Engineer: A phenylalanine on a strand, just past a cysteine-bearing loop, marks this site on the FeS cluster biogenesis domain-containing protein from Brevibacillus.

The target is: MGKEAGNENMELSVKDAAHSELSKLSFPKDTALRIDVVMSGDCGCAFSVQLAVDELRKNDTLVYQNKIPFCIDLLTKRNLGEVLTIDYNPDQGFTLSSPEELFSDRLRIRTS

The starting nanobody, our first template, is: ELQLVESGGGLVQAGGSLTVSCAASGFTVSDYIMGWSRQAPGKERELVAGITFNGRIAYADTVKGRFTISRDNAKNTLYLQMNSLKPEDTAMYYCARLSPSVSSSGDGFKYWGQGTQVTVSG

Modelled complex:
């Protein structure tokens, strides 16, 4: 609660299976893997999380885990929480969760 | 303490318009994903409109083009402007703070109000 106040920091855990898959990606200069909330589907009224290679923006929180750069903006962090875990299941894809909830268990990395 | 209070419901003729409001206290609406859901008797609750903290907006196909979600940050209030109302829009309308999880899988509401009844006749 108070120890991560102000959304300056976040705790990101990347499990070994996820790290192995993410290390296959290339990160051009000034890019990172963005944790985001997007509109899901082309005709639905739903929101979902996304992992996407994206250009860094001013005021992103930038976190490295084993040389993989991640970024998240302030309000996304406020909505997802300050403790996040990324894992990978070869049959389904990436997972993103917090201690309180599973946000998705079938994420794909979006790249250009 | 977190509270969401809906108001502005009522009886309206088919083809008419109505705006419902949701006053929030205990948190800032523009910092969160907010939405409107509705539940007709004997039916499951459905999300009809949502707005993210980034200002991204989504609508259910059944209301797209007729309903407009908005917020007034100074009043900490969420709105749903409903135009071209149809009898099938009759429902209890709920304001909610939404989870960014897979809401299309049925889980997405963290906090919600008591609702406001909209009844469309004709």
């Amino acid at each position: 609660m108070g120890k991560e106040a102000g959304n300056e920091n976040m705790e990101l855990s990347v499990k070994d299976a996820a790290h192995s898959e993410l290390s296959k990606l290339s990160f051009p200069k000034d890019t990172a893997l963005r944790i985001d909330v997007v509109m899901s589907g082309d005709c639905g009224c739903a929101f979902s999380v996304q992992l996407a290679v994206d250009e860094l923006r001013k005021n992103d929180t930038l976190v490295y885990q084993n040389k993989i750069p991640f970024c998240i903006d302030l309000l996304t962090k406020r909505n997802l929480g300050e403790v996040l875990t990324i894992d990978y299941n070869p049959d389904q894809g990436f997972t993103l969760s917090s201690p309180e909830e599973l946000f998705s268990d079938r994420l794909r990395i979006r790249t250009s | 303490e977190l509270q969401l209070v809906e108001s502005g419901g009522g009886l309206v003729q088919a083809g008419g318009s109505l705006t419902v409001s949701c006053a929030a206290s205990g948190f800032t609406v523009s910092d969160y994903i907010m939405g409107w859901s509705r539940q007709a008797p004997g039916k499951e609750r459905e999300l009809v409109a949502g707005i993210t903290f980034n200002g991204r907006i989504a609508y259910a196909d059944t209301v797209k083009g007729r309903f407009t979600i908005s917020r007034d940050n100074a009043k900490n209030t969420l709105y749903l402007q409903m135009n071209s109302l149809k009898p099938e829009d009759t429902a209890m309308y709920y304001c909610a703070r939404l989870s960014p999880s897979v809401s299309s899988s049925g889980d997405g509401f963290k906090y919600w109000g008591q609702g406001t009844q909209v009844t469309v006749s004709g």

Analyst: Every structure and outcome here is computed, with no experimental confirmation.

Engineer: Binder Ile33 touches target Phe47 and Asn79, and binder Ser99 hydrogen-bonds to target Glu101. Hypothetically, would Ile33→Leu + Ser99→Gly make binding worse or better?

Analyst: Worse, as predicted. Leucine meets target Val37 and Phe47, but the bonds to Asn79 and Glu101 disappear. Glycine may loosen CDR3, though either edit could be responsible.

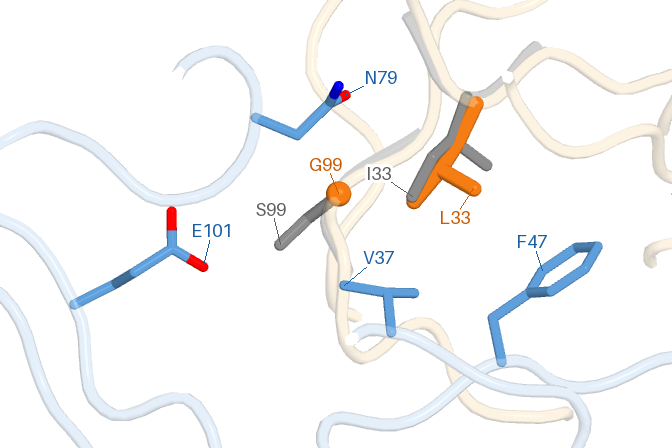
Ile33→Leu + Ser99→Gly, with old side chains gray, new ones orange, and target Val37, Phe47, Asn79 and Glu101 blue. In every panel, a dashed line is a polar contact in that particular model; the text follows the consensus of the predictions, so the two can differ.

Engineer: Binder Ser101 rests on target Phe103. With Ile33→His + Ser101→Phe, do we lose predicted affinity?

Analyst: Yes, it falls sharply, and no reliable pose emerges. Polar histidine may suit isoleucine's greasy surroundings poorly, but the edits aren't separated.

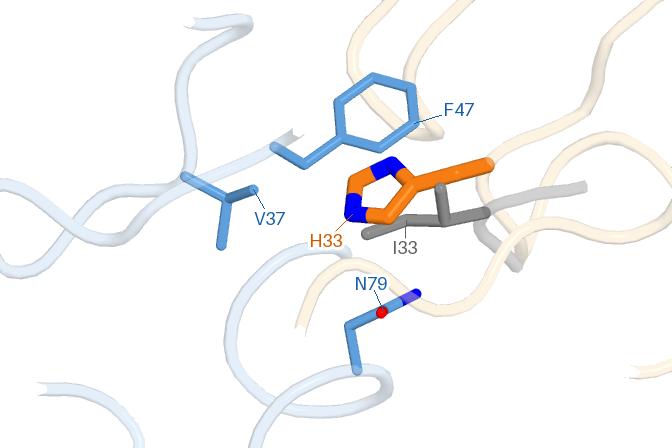
Ile33→His, with target Val37, Phe47 and Asn79.

Engineer: Does Ile51→Asp + Lys110→Tyr beat the template's predicted affinity? The isoleucine grazes target Phe47, and the lysine pairs with target Glu101.

Analyst: No, it is far poorer, with no dependable placement. Burying a charge at the usually inward-facing binder position 51 could contribute.

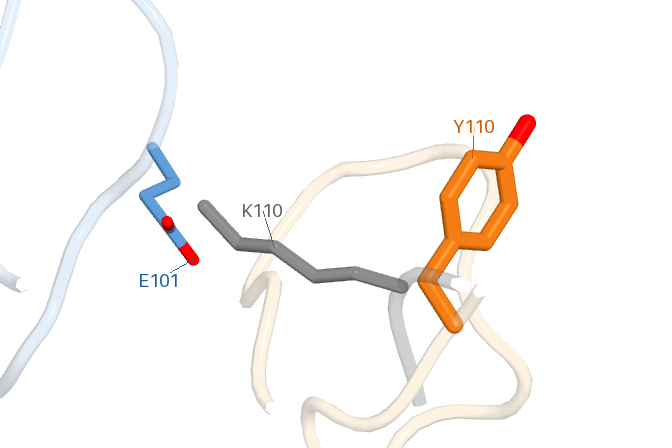
Lys110→Tyr laid onto the earlier pose, with target Glu101.

Engineer: Binder Arg56 bonds to target Asp36 and Val37's backbone, while binder Asp107 has no steady partner. Would Arg56→Asn + Asp107→Asn bind worse or better?

Analyst: Better in the model, so this becomes the template. Asn56 lies against target Met39, and Asn107 stays free. Either the shorter side chain or the removed negative charge might help.

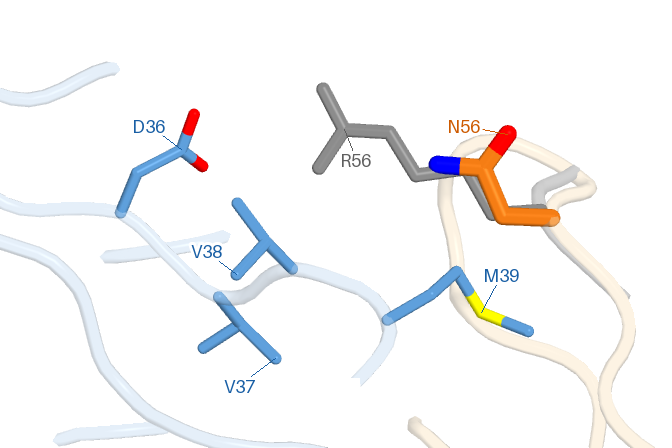
Arg56→Asn, with target Asp36, Val37, Val38 and Met39.

Engineer: Binder Tyr32 leans on target Arg78, and binder Ile33 now on target Val37 and Phe47. Does Tyr32→His + Ile33→Val cost predicted affinity?

Analyst: Yes, a great deal, and the pose becomes uncertain. Both side chains shrink, perhaps leaving CDR1 underpacked.

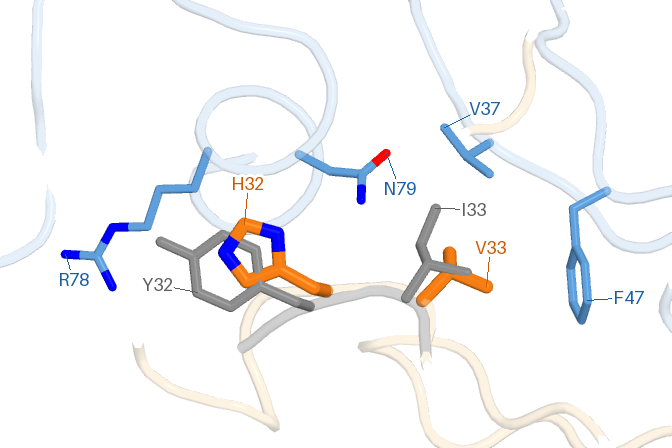
Tyr32→His + Ile33→Val, with target Val37, Phe47, Arg78 and Asn79.

Engineer: Does Gly50→Arg + Lys110→Ile improve predicted affinity? The glycine skims target Cys45 and Phe47, and the lysine bridges to target Glu101.

Analyst: No, it is much poorer, without a trustworthy pose. Arginine may not fit glycine's space, although the lysine's charge goes too.

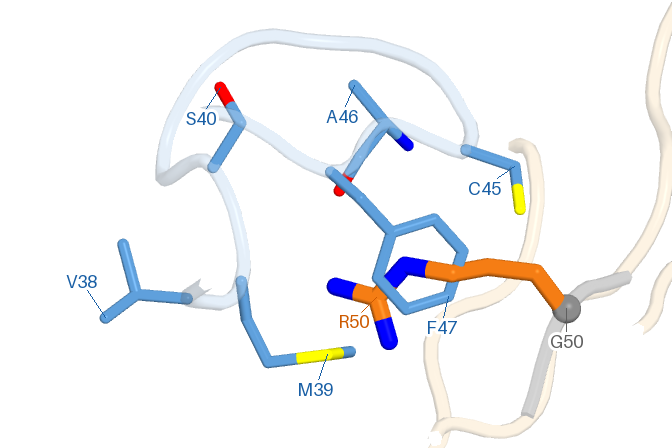
Gly50→Arg laid onto the earlier pose, with target Met39, Cys45, Ala46 and Phe47.

Engineer: Binder Pro100 nestles among target Val37, Val49 and Leu80, and binder Val102 pairs backbones with target Phe103. Would Pro100→Ile + Val102→Glu weaken or strengthen binding?

Analyst: It is expected to weaken greatly. Isoleucine still reaches target Val37 and Leu80, but glutamate sits against target Ser48 and the backbone pairing vanishes, suggesting a displaced CDR3.

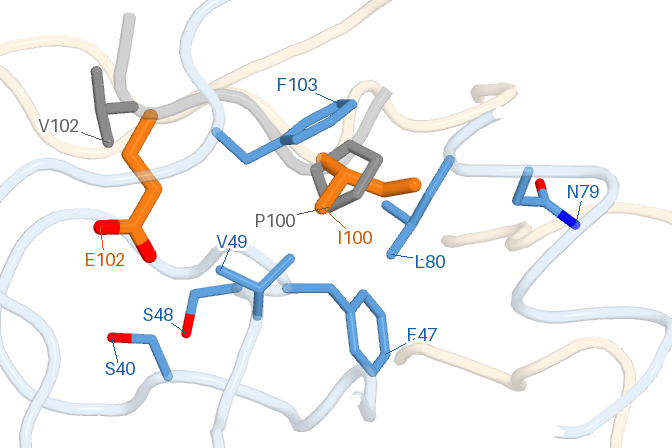
Pro100→Ile + Val102→Glu, with target Ser48, Val49, Leu80 and Phe103.

Engineer: If we make Ile33→Leu alone, beside target Val37 and Phe47, do we lose predicted affinity?

Analyst: No, we gain it, and the edit is kept. Leucine retains target Val37 and the backbone bond to Asn79. With no added contact, better shape is only a guess. This points to Ser99→Gly in the earlier loss, though the template differed.

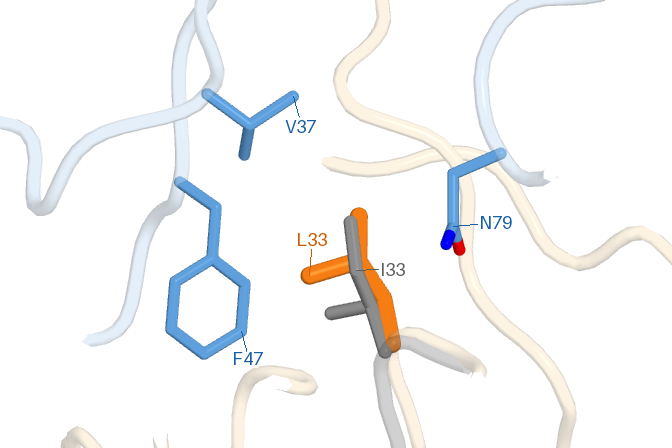
Ile33→Leu, with target Val37, Phe47 and Asn79.

Engineer: Binder Thr52 contacts target Phe47. Does Thr52→Asp give better modelled affinity than the template?

Analyst: Yes, and it is carried forward. Aspartate touches both Met39 and Phe47 of the target. It forms no salt bridge, so the benefit may lie in how CDR2 sits.

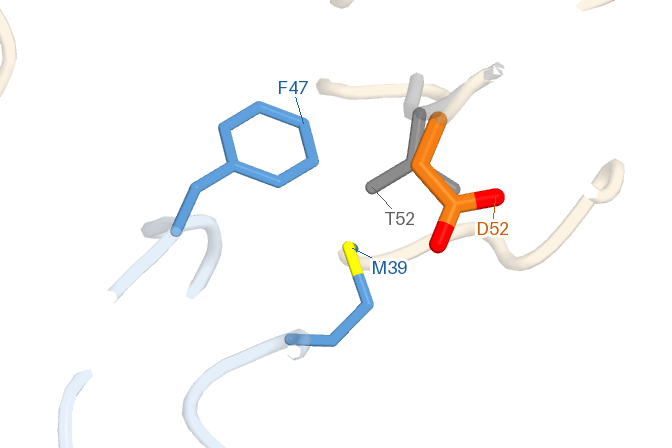
Thr52→Asp, with target Met39 and Phe47.

Engineer: Would Ser99→Met, replacing the hydroxyl bonded to target Glu101, make binding worse or better?

Analyst: Neither, by prediction, so the template stays. Methionine lies against target Glu101 and Phe103, while binder Lys110 loses its salt bridge. New packing may offset the lost polar contacts.

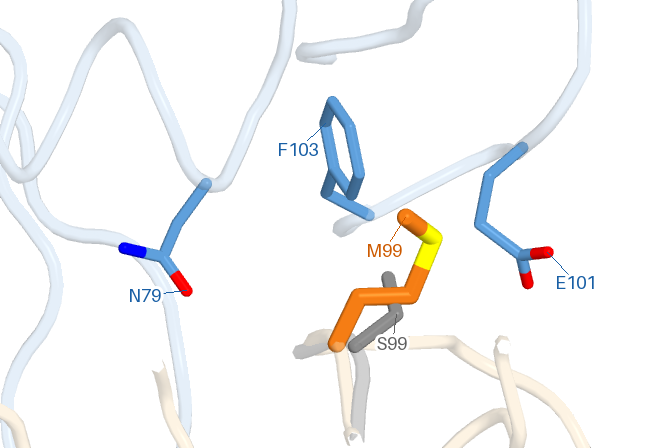
Ser99→Met, with target Asn79, Glu101 and Phe103.

Engineer: Binder Pro100 now touches target Phe47, Ser48, Val49, Leu80 and Phe103, and binder Ser101 hydrogen-bonds to target Glu101. With Pro100→Ser + Ser101→Leu, does predicted affinity fall?

Analyst: Yes, steeply. The new serine only brushes the surface, leucine meets target Ala46, and binder Lys110's bridge breaks. Losing proline's rigid nonpolar ring and losing the neighbouring hydroxyl could both matter.

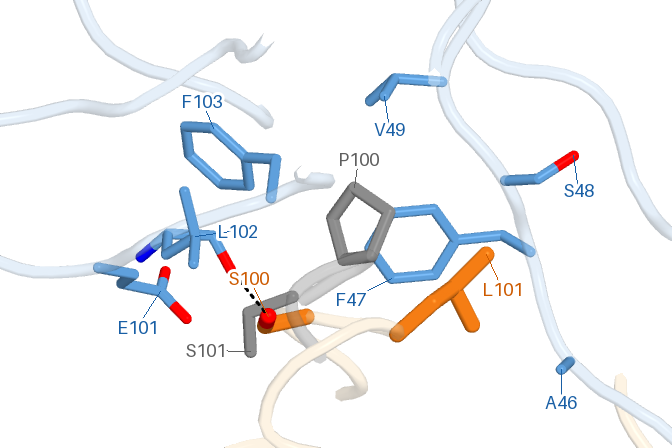
Pro100→Ser + Ser101→Leu, with target Ala46, Phe47, Val49, Glu101 and Phe103.

Engineer: Binder Val29 and Ser105 make no lasting target contact. Does Val29→Ile + Ser105→Gly improve expected affinity?

Analyst: No, it is about equal, and neither edit is adopted. Both positions remain unengaged, which probably explains the indifference.

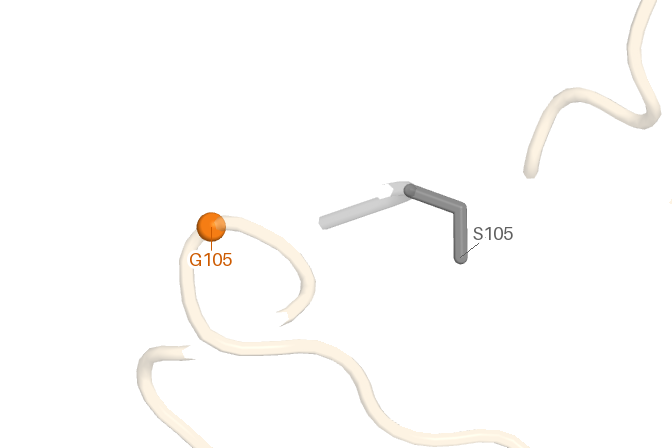
Ser105→Gly, with the old binder laid onto the new pose and no target residue close enough to draw.

Engineer: Binder Gly108 also lacks a steady partner. Hypothetically, would Ser105→Gly + Gly108→Arg bind worse or better?

Analyst: Better, as modelled, and both edits join the template. Gly105 grazes target Gly44, while Arg108 forms a salt bridge with target Glu101. That pairing is a plausible cause, but glycine's flexibility may assist.

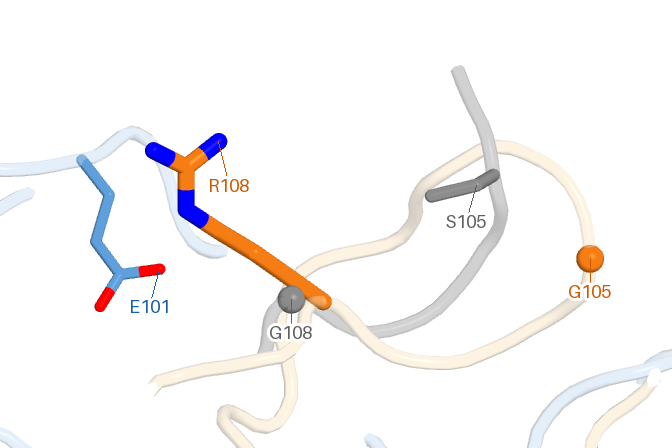
Ser105→Gly + Gly108→Arg, with target Glu101.

Engineer: If we revert with Asp52→Thr, against target Met39 and Phe47, do we lose predicted affinity?

Analyst: Yes, so aspartate stays. Threonine touches the same residues, leaving the preference unexplained locally. Elsewhere, binder Asn107 trades packing against target Phe47 for a bond to target Cys45's backbone.

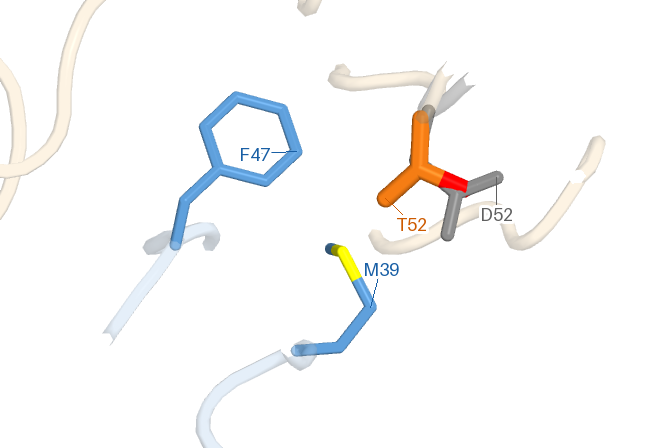
Asp52→Thr, with target Met39 and Phe47.

Engineer: Binder Leu98 presses against target Phe47. Does Leu98→Asp raise predicted affinity?

Analyst: No, it is far poorer. Aspartate scarcely reaches target Asn79, binder Asn107 releases target Phe47, and binder Ser101 loses its bond to target Glu101. A charge replacing hydrophobic cover for the ring probably unsettles CDR3.

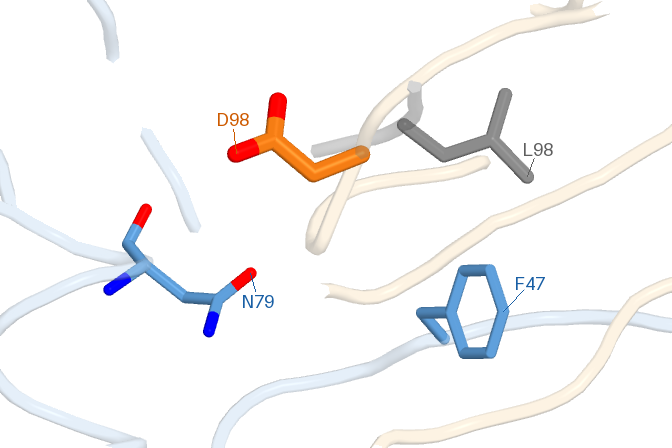
Leu98→Asp, with target Phe47 and Asn79.

Engineer: Binder Asn107 now touches target Cys45 and Phe47 and hydrogen-bonds to the target backbone at Ala46 and Phe47. Would Asn107→Arg make binding worse or better?

Analyst: Worse, in the prediction. Arginine makes only glancing contact with target Glu100 and Glu101. The short amide seems better matched to that exposed backbone.

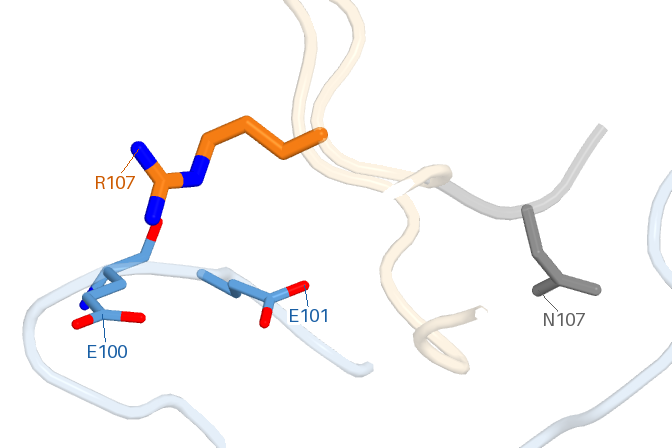
Asn107→Arg, with the old binder laid onto the new pose and target Glu100 and Glu101.

Engineer: Binder Asp31 forms a salt bridge with target Arg78, and binder Asp52 touches target Met39 and Phe47. With Asp31→Asn + Asp52→Glu, do we lose predicted affinity?

Analyst: Yes, heavily. Asparagine keeps contact with target Leu75 and Asn79 but loses the bridge, and the longer glutamate loses target Met39. Charge, length or both may be responsible.

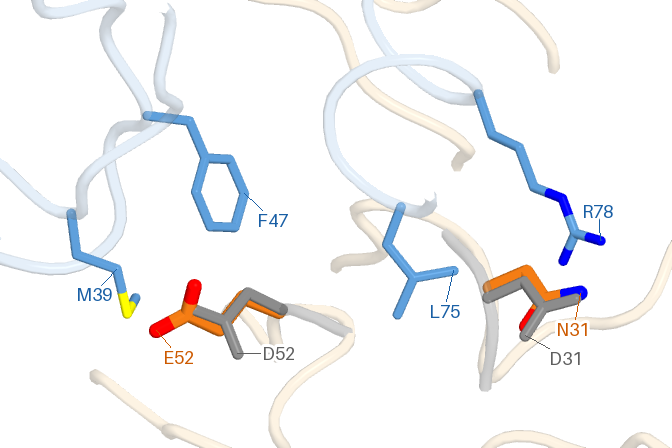
Asp31→Asn + Asp52→Glu, with target Met39, Phe47, Leu75 and Arg78.

Engineer: Which variant is best overall?

Analyst: The one carrying Ile33→Leu + Thr52→Asp + Arg56→Asn + Ser105→Gly + Asp107→Asn + Gly108→Arg. It is predicted to bind far better than the start, with a confidently modelled interface.

Its sequence is: ELQLVESGGGLVQAGGSLTVSCAASGFTVSDYLMGWSRQAPGKERELVAGIDFNGNIAYADTVKGRFTISRDNAKNTLYLQMNSLKPEDTAMYYCARLSPSVSSGGNRFKYWGQGTQVTVSG

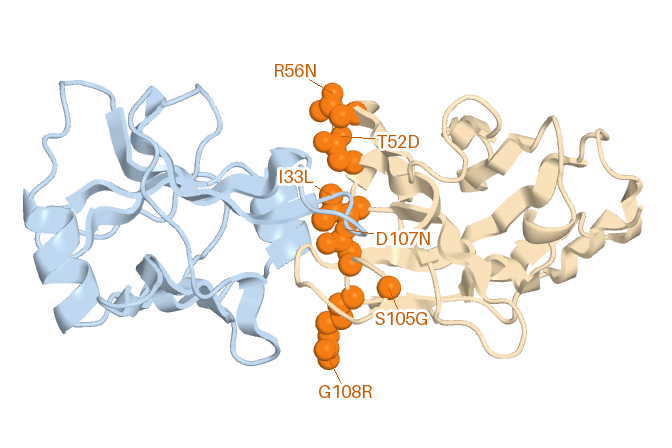
The final complex, with the target pale blue, the binder pale orange and side chains differing from the start as orange spheres.

Engineer: What does this target want from a binder?

Analyst: The predictions favor nonpolar cover for target Phe47 and its neighbours, supplied by binder Leu33, Leu98 and Pro100. Around that core they favor short polar side chains: binder Asp52 and Asn56 beside target Met39, and binder Asn107 along the target backbone. At the edges they favor complementary charges, with binder Asp31 facing target Arg78 and binder Arg108 and Lys110 facing target Glu101.

They disfavor aspartate at binder position 98, arginine at 107 and threonine at 52. Paired edits also caution, less specifically, against crowding position 50, shrinking 32 and 33, or replacing Pro100.